Engineering a nanobody against a DUF429 domain-containing protein

The starting design was a nanobody that sat against a DUF429 domain-containing protein using all three CDR loops and part of its framework. All structures and binding outcomes here were computed, not measured.

Target: MKIIGIDLSGKPENPTGICFLDVHNLHFSTLFENKDILSYIFLKKPSLIVIDAPLSLPKGRCCLSKDCSCSKKGGHFREAEVQMRKYGRTLPLTFRGMRMLTERGIQIAERLKEEYIVLESHPRTIQKILGFSNLYEDLTNYFELPENISEHELDAALLVIAGVFYMHGEFMEFGDVDEGTIILPKNRNINDILNFKTHL

Starting nanobody: QVQLAESGGGLVQPGGSLRLSCSASGGFSSFFRVGWYRQAPGKQRELVASIFLLENGVTNYADSVKGRFTISRDNVEKRVYLEMNNLKPEDTAVYYCNARKSLKGYWGQGTQVTVSS

Modelled complex:
């Protein structure tokens, strides 16, 4: 089982956290440019990619600018954000930081969608559902982690965990499939999910 | 263009059973997941059950149907089924089959399930 989690930043000047699950082991990287992120994915050839970014626009929109002609035809949220509010707080996609993140996420997903299974998820909400109060310490109960791991890389590890739950059928799906969805893990014992993949 | 077709809907009394069927033009070989969704009047479409086509046929169920509904695949007939048992009035909805390749999914036209005394 090969899964990549991507804690995408809104622009290349900021770090993007990467976590790669290779069977049982987590590998971490911090990358910046889209080309380097895509090259990493193409080299690792994962079965599943989980990204912390909106990968689509609200229905009716062609862009997220407030000055765009389509701003009268579409809203500030997708149905996925609306449905996810019962688990976590969401920001409008038209907010400047979210706009940049969404535009970047769409660009990356367009390069991947023909060859890879790509999901959208949300690390803070994953953390809340799984009951992690201290992310680093809680993750060390399940994985060996480097001492100097970044917060972005830890968030990418949460995305990998959501991907493992997804591949075991233990997921929730929020939003309209045609507009785009957010995948979150069900509240399950992580050892039951992770240990099943290790028993041969 | 891929076309999906659902069948097996109808009117049934509470506690009854129905079996929904989904077929795809050209079969399901290019898809990684098939899901059954339902939409009741005035509600959002929701995932009821899904089955992965790539590996061990892993399934997922909404909590509201777990233990009552079973999703399955028949590779010979190239169909995906939803067996619905112990039906309740709250199961009344239009049921849709969805087949996924990546971010893109394909829908059937839907089949009505009505659970009423």
């Amino acid at each position: 089982m090969k899964i990549i989690g991507i804690d995408l930043s809104g622009k290349p000047e900021n770090p993007t956290g990467i976590c790669f699950l290779d069977v049982h082991n987590l590998h971490f990287s911090t990358l910046f440019e889209n080309k380097d992120i895509l090259s990493y994915i193409f080299l690792k050839k994962p079965s599943l990619i989980v990204i912390d970014a909106p990968l689509s626009l609200p229905k009716g929109r062609c862009c997220l600018s407030k000055d765009c002609s389509c701003s009268k035809k579409g809203g500030h949220f997708r149905e996925a954000e609306v449905q996810m509010r019962k688990y976590g707080r969401t920001l409008p996609l038209t907010f400047r930081g979210m706009r940049m993140l969404t535009e970047r996420g769409i660009q990356i997903a367009e390069r991947l969608k023909e060859e890879y299974i790509v999901l959208e998820s949300h690390p803070r909400t994953i953390q809340k559902i799984l009951g992690f109060s201290n992310l680093y310490e809680d993750l060390t109960n399940y994985f060996e982690l480097p001492e100097n791991i970044s917060e972005h890389e830890l968030d990418a590890a949460l995305l990998v965990i959501a991907g493992v739950f997804y591949m075991h059928g233990e997921f929730m799906e929020f939003g309209d499939v045609d507009e785009g969805t957010i995948i979150l893990p069900k509240n399950r014992n992580i050892n039951d999910i992770l240990n099943f993949k290790t028993h041969l | 263009q891929v076309q999906l077709a659902e069948s097996g809907g109808g009117l049934v009394q509470p506690g009854g059973s129905l079996r929904l069927s989904c077929s795809a033009s050209g079969g399901f070989s290019s898809f990684f997941r098939v899901g059954w969704y339902r939409q009741a009047p005035g509600k959002q479409r929701e995932l009821v059950a899904s089955i992965f086509l790539l590996e061990n046929g892993v399934t997922n169920y909404a909590d509201s149907v777990k233990g009552r509904f079973t999703i399955s695949r028949d590779n010979v007939e190239k169909r995906v089924y939803l067996e619905m048992n112990n039906l309740k009035p709250e199961d009344t909805a239009v049921y849709y089959c969805n087949a996924r390749k990546s971010l893109k999914g394909y829908w059937g036209q839907g089949t009505q399930v009505t659970v009423s005394s």

With each chain numbered sequentially, CDR1 and CDR2 covered target Ile117, Tyr166, Met167 and Phe171, while binder Arg33 and Arg100 paired with target Glu173. CDR3 reached target Lys113 and Val118, and framework Trp107 lay against target Val177 and Asp178. Below, mutated residues belong to the binder and their contact partners to the target.

1. R33K/S50W changed CDR1 Arg33, which contacted Tyr166, Phe171 and Glu173, and CDR2 Ser50, which grazed Phe171. The predicted verdict was essentially unchanged binding, so the starting design remained the running best. Lys33 kept only the Glu173 salt bridge, while Trp50 rested on Phe171, perhaps offsetting the lost contacts.

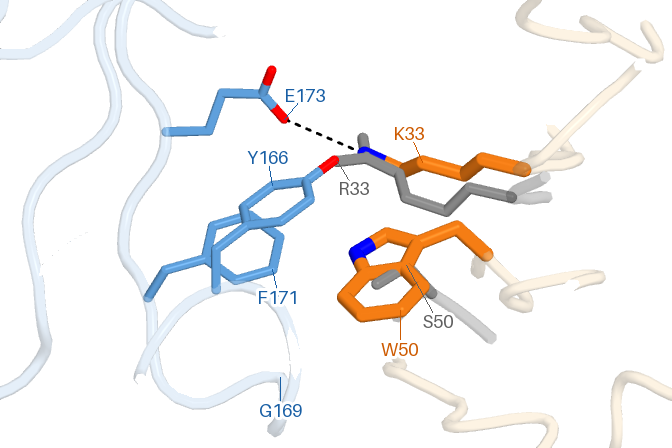
R33K/S50W near target Tyr166, Phe171 and Glu173, with old side chains gray, new ones orange and target residues blue. These views use one predicted model apiece and draw its polar contacts as dashes; the text goes by what most predictions agree on, which may be fewer bonds.

2. S50E/L103N altered Ser50 and CDR3 Leu103, which lay against Val118. Engineered into the running best, the pair loosened predicted binding and was dropped. The nanobody shifted, Asn103 hydrogen-bonded to Glu120 and the Val118 backbone, and Glu50 found no lasting partner. Lost hydrophobic packing or a new acid near Glu173 may have been responsible.

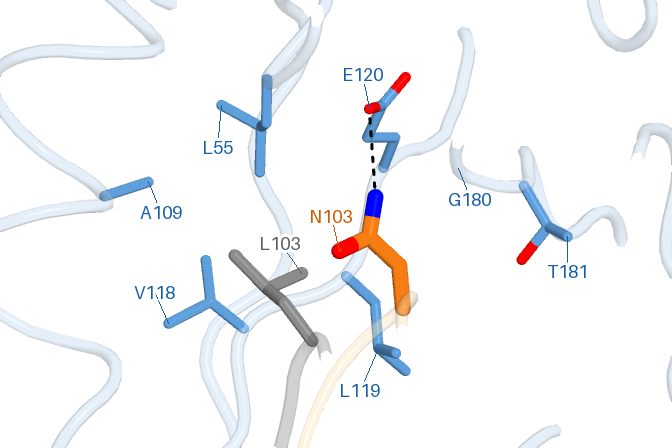
L103N near target Leu55, Val118 and Glu120.

3. F32T/R100I replaced CDR1 Phe32, which covered Ile117 and Tyr166, and CDR3 Arg100, a partner of Glu173. Compared with the running best, it gave far looser predicted binding and was discarded. No reliable placement emerged, so blaming the missing ring or charge remained conjecture.

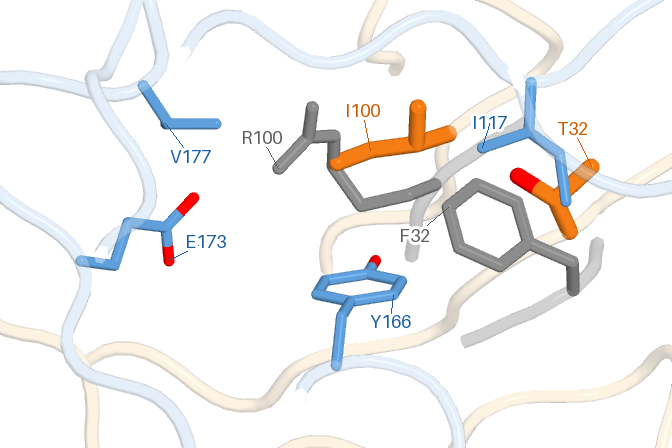
F32T/R100I with target Ile117, Tyr166 and Glu173.

4. F32W/R100W put tryptophan at the same positions. Modelled target engagement fell sharply, and neither mutation was kept. Trp32 retained Ile117 but lost Tyr166, and Trp100 touched Val177 instead of Glu173. Hydrophobic bulk was probably a poor substitute for the salt bridge.

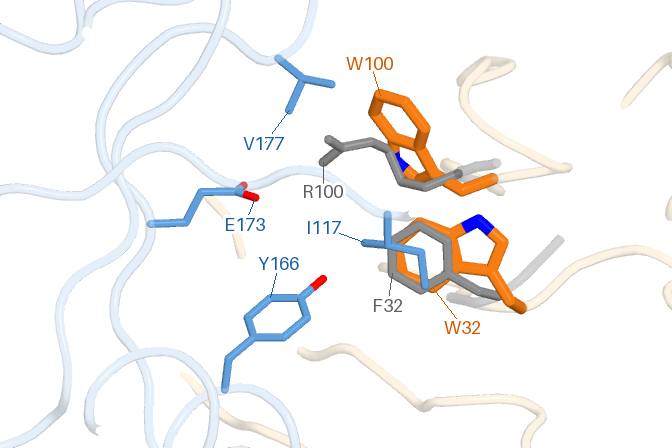
F32W/R100W with target Ile117, Tyr166, Glu173 and Val177.

5. R33K/S50I revisited Arg33 and Ser50, both beside Phe171. What it produced was far weaker predicted binding, and it was rejected. The complex was too uncertain to supply an explanation, but only position 50 differed from round 1, so alongside Lys33, tryptophan apparently served better than isoleucine.

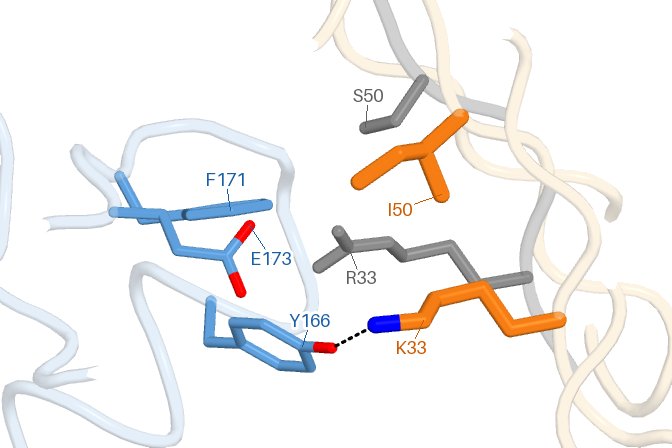
R33K/S50I with target Tyr166, Phe171 and Glu173.

6. F52L/L54F exchanged CDR2 Phe52, which lay on Tyr166 and Met167, with Leu54, which had no stable contact. The computed verdict was improved binding, making this the running best. Leu52 kept both partners, while Phe54 reached Ile117 and Met167, plausibly burying more hydrophobic surface. Framework Gln44 also gained hydrogen bonds to Glu79 and Gln83.

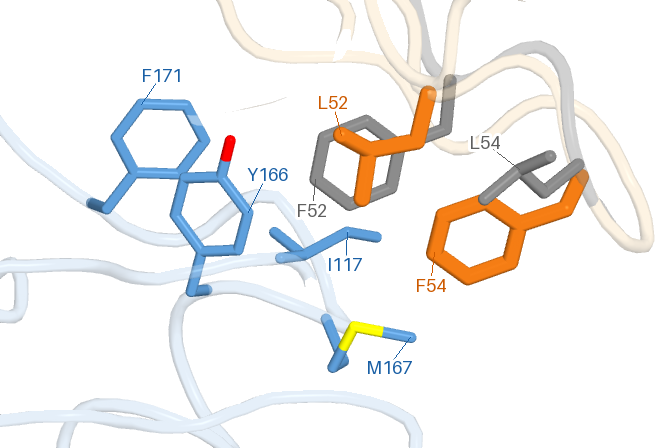
F52L/L54F near target Ile117, Tyr166 and Met167.

7. F32H/G105A changed Phe32, still on Ile117 and Tyr166, and CDR3 Gly105, which lacked a steady partner. Together they tightened predicted binding and were carried forward. His32 stayed on Ile117 and hydrogen-bonded to Tyr166, as binder Arg33 ceased to. Ala105 brushed Val177, which binder Arg100 now touched too. A compact polar ring may suit the tyrosine, though either mutation could have helped.

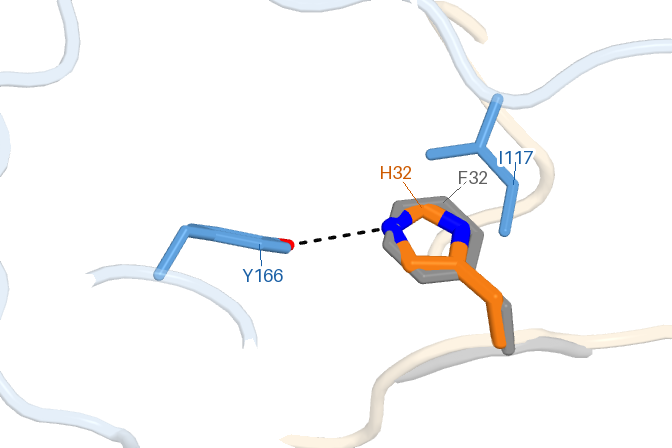
F32H beside target Ile117 and Tyr166.

8. R33H/R100Y replaced both arginines paired with Glu173. Against the running best, modelled binding was far looser, and the arginines stayed. His33 only skimmed Tyr166, and Tyr100 kept just the Val177 contact. Leaving the carboxylate without its positive partners was the likely cost.

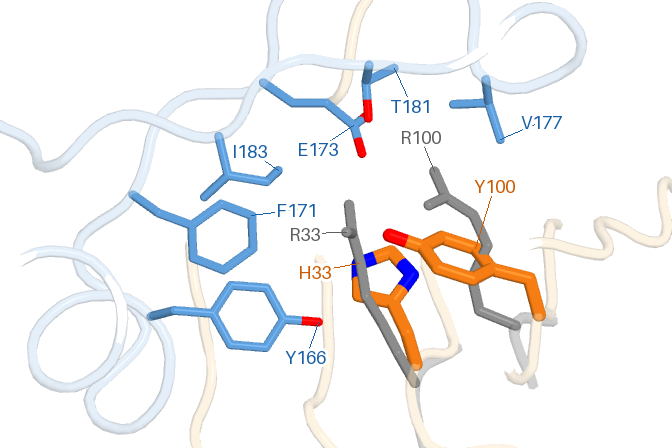
R33H/R100Y near target Tyr166, Glu173 and Val177.

9. L52M/R100W altered Leu52, on Tyr166 and Met167, and Arg100, on Glu173 and Val177. Predicted engagement was greatly reduced, and the pair was set aside. Met52 traded Met167 for Gly169 and Phe171. Trp100 kept Val177 but could form no salt bridge, again suggesting that the charge mattered.

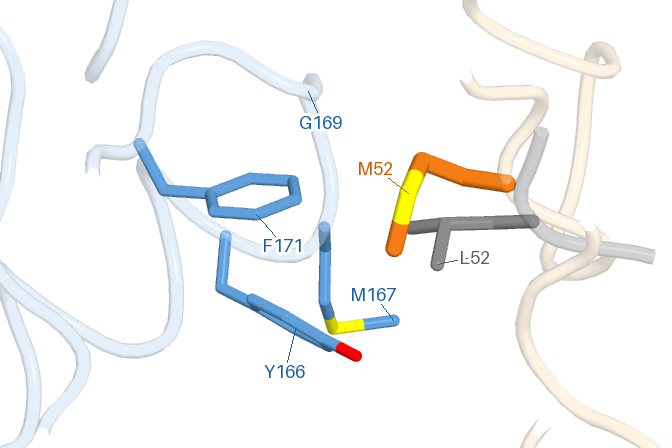
L52M near target Tyr166, Met167, Gly169 and Phe171.

10. K101L/S102I changed CDR3 Lys101, which grazed Glu114, and Ser102, which touched Lys113 and hydrogen-bonded to the backbone of Tyr116 and Val118. The result was much weaker computed binding, so the running best stood. Leu101 had no lasting contact, and Ile102 leaned on Lys113, Glu115 and Tyr116 without those bonds, which probably required serine's hydroxyl.

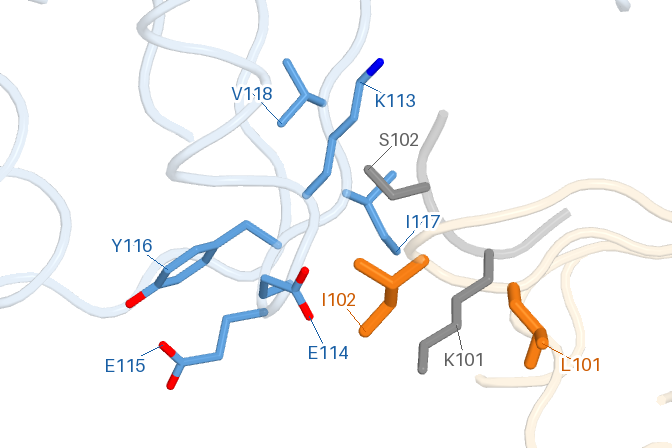
K101L/S102I near target Lys113, Glu114, Tyr116 and Val118.

11. H32W/S50W enlarged His32, hydrogen-bonded to Tyr166, and Ser50, at the edge of Phe171. The predicted verdict was greatly reduced binding, and neither was retained. Trp32 covered Ile117, Leu119 and Tyr166 without the hydrogen bond, and Trp50 met Phe171. Binder Arg33 and Leu52 lost packing, suggesting that the large rings crowded their neighbors.

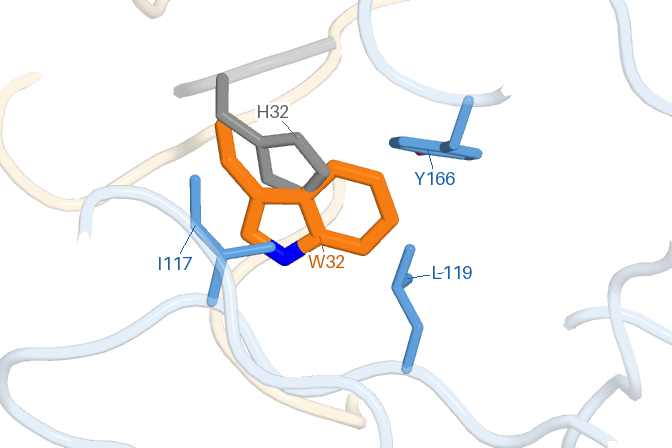
H32W beside target Ile117, Leu119 and Tyr166.

12. L103F/A105L enlarged Leu103, by now on Leu55 and Val118, and Ala105, near Val177. Built into the running best, they markedly loosened modelled binding and were discarded. Phe103 added Ala109 and Lys113, and Leu105 met Val177 and Asp178. Binder Arg100 and Ser102 lost some packing, but the contacts did not clearly explain so large a decline.

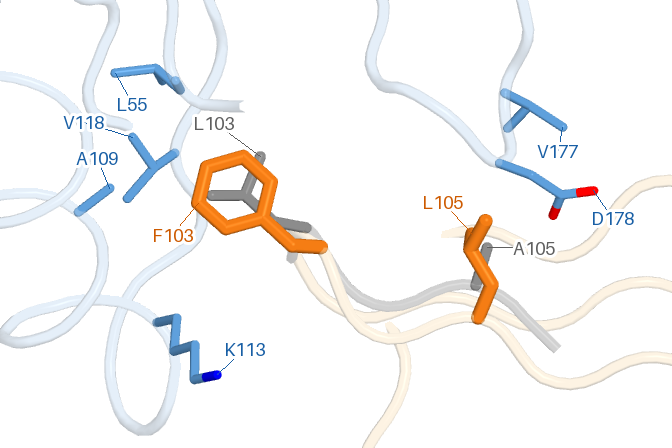
L103F/A105L near target Leu55, Lys113, Val118 and Val177.

13. R33I/S102V replaced Arg33, on Phe171 and Glu173, and Ser102, bonded to the target backbone. Predicted binding was far looser than for the running best, which stayed. Ile33 merely brushed Tyr166 and Phe171, while Val102 touched Lys113 and Val118. Nonpolar contact apparently could not repay the lost salt bridge and hydrogen bonds.

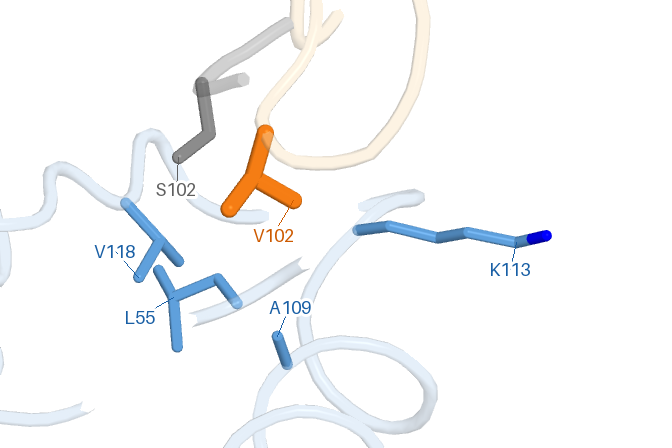
S102V near target Lys113 and Val118, with the old binder superimposed on the new pose.

14. S50R/L52W changed Ser50, beside Phe171, and Leu52, on Tyr166 and Met167. Computed engagement dropped steeply, and the pair was rejected. Arg50 reached Phe171 and paired with Glu173, while Trp52 contacted Tyr166, Gly169 and Phe171. Binder Arg33, Tyr37 and Arg100 all lost packing, so the added bulk may have disturbed the existing fit.

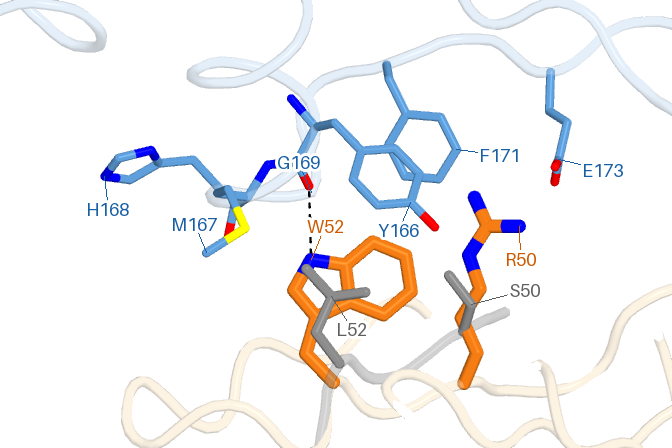
S50R/L52W near target Tyr166, Phe171 and Glu173.

15. L52F/V58P restored phenylalanine in place of Leu52, on Tyr166 and Met167, and replaced CDR2 Val58, which touched His168. What they produced was tighter predicted binding, and both were kept. Phe52 lay on Tyr166 and Phe171, and Pro58 on His168 and Gly169, although Phe54 left Ile117. Aromatic packing, a stiffer loop or both may have helped.

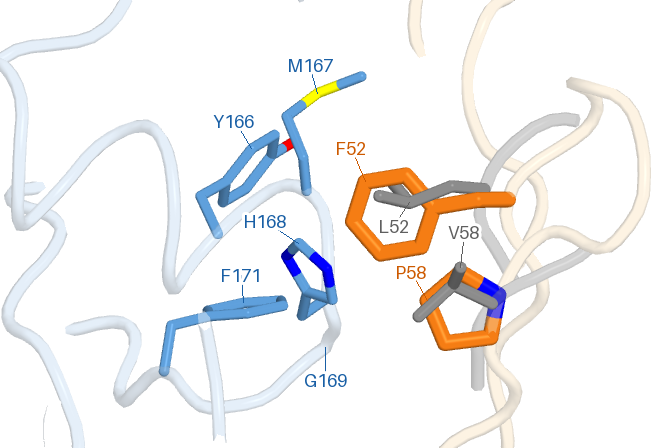
L52F/V58P near target Tyr166, His168, Gly169 and Phe171.

The best design overall came from round 15 and differed from the start by F32H/L54F/V58P/G105A. It was predicted to bind far better, with a confidently modelled interface.

Final nanobody: QVQLAESGGGLVQPGGSLRLSCSASGGFSSFHRVGWYRQAPGKQRELVASIFLFENGPTNYADSVKGRFTISRDNVEKRVYLEMNNLKPEDTAVYYCNARKSLKAYWGQGTQVTVSS

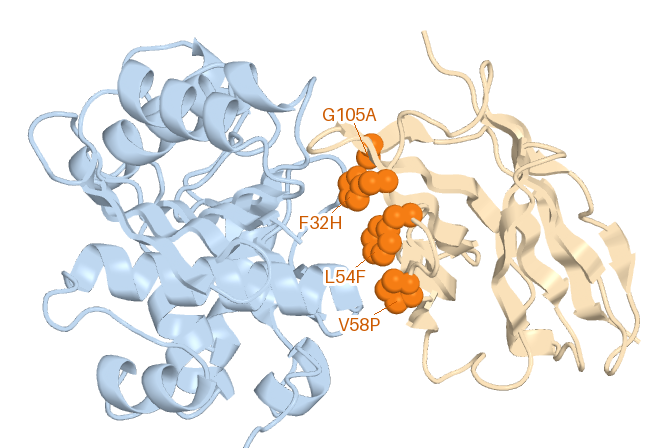
The final complex, with the target pale blue, the binder pale orange and side chains that differ from the start as orange spheres.

The predictions favored arginines at binder positions 33 and 100 facing target Glu173, although Lys33 was tolerated beside Trp50, and serine at 102 to bond with the target backbone. On the target patch from Tyr166 to Phe171, they favored a compact polar ring at 32, phenylalanines at 52 and 54, and proline at 58. Modest hydrophobic side chains at 103 and 105, with framework Trp107, completed the interface. Because mutations came in pairs, these individual preferences remained inferences. The predictions argued against removing either positive charge, making 102 hydrophobic, placing tryptophan at 32 or charge at 50, and adding bulk at the expense of established contacts.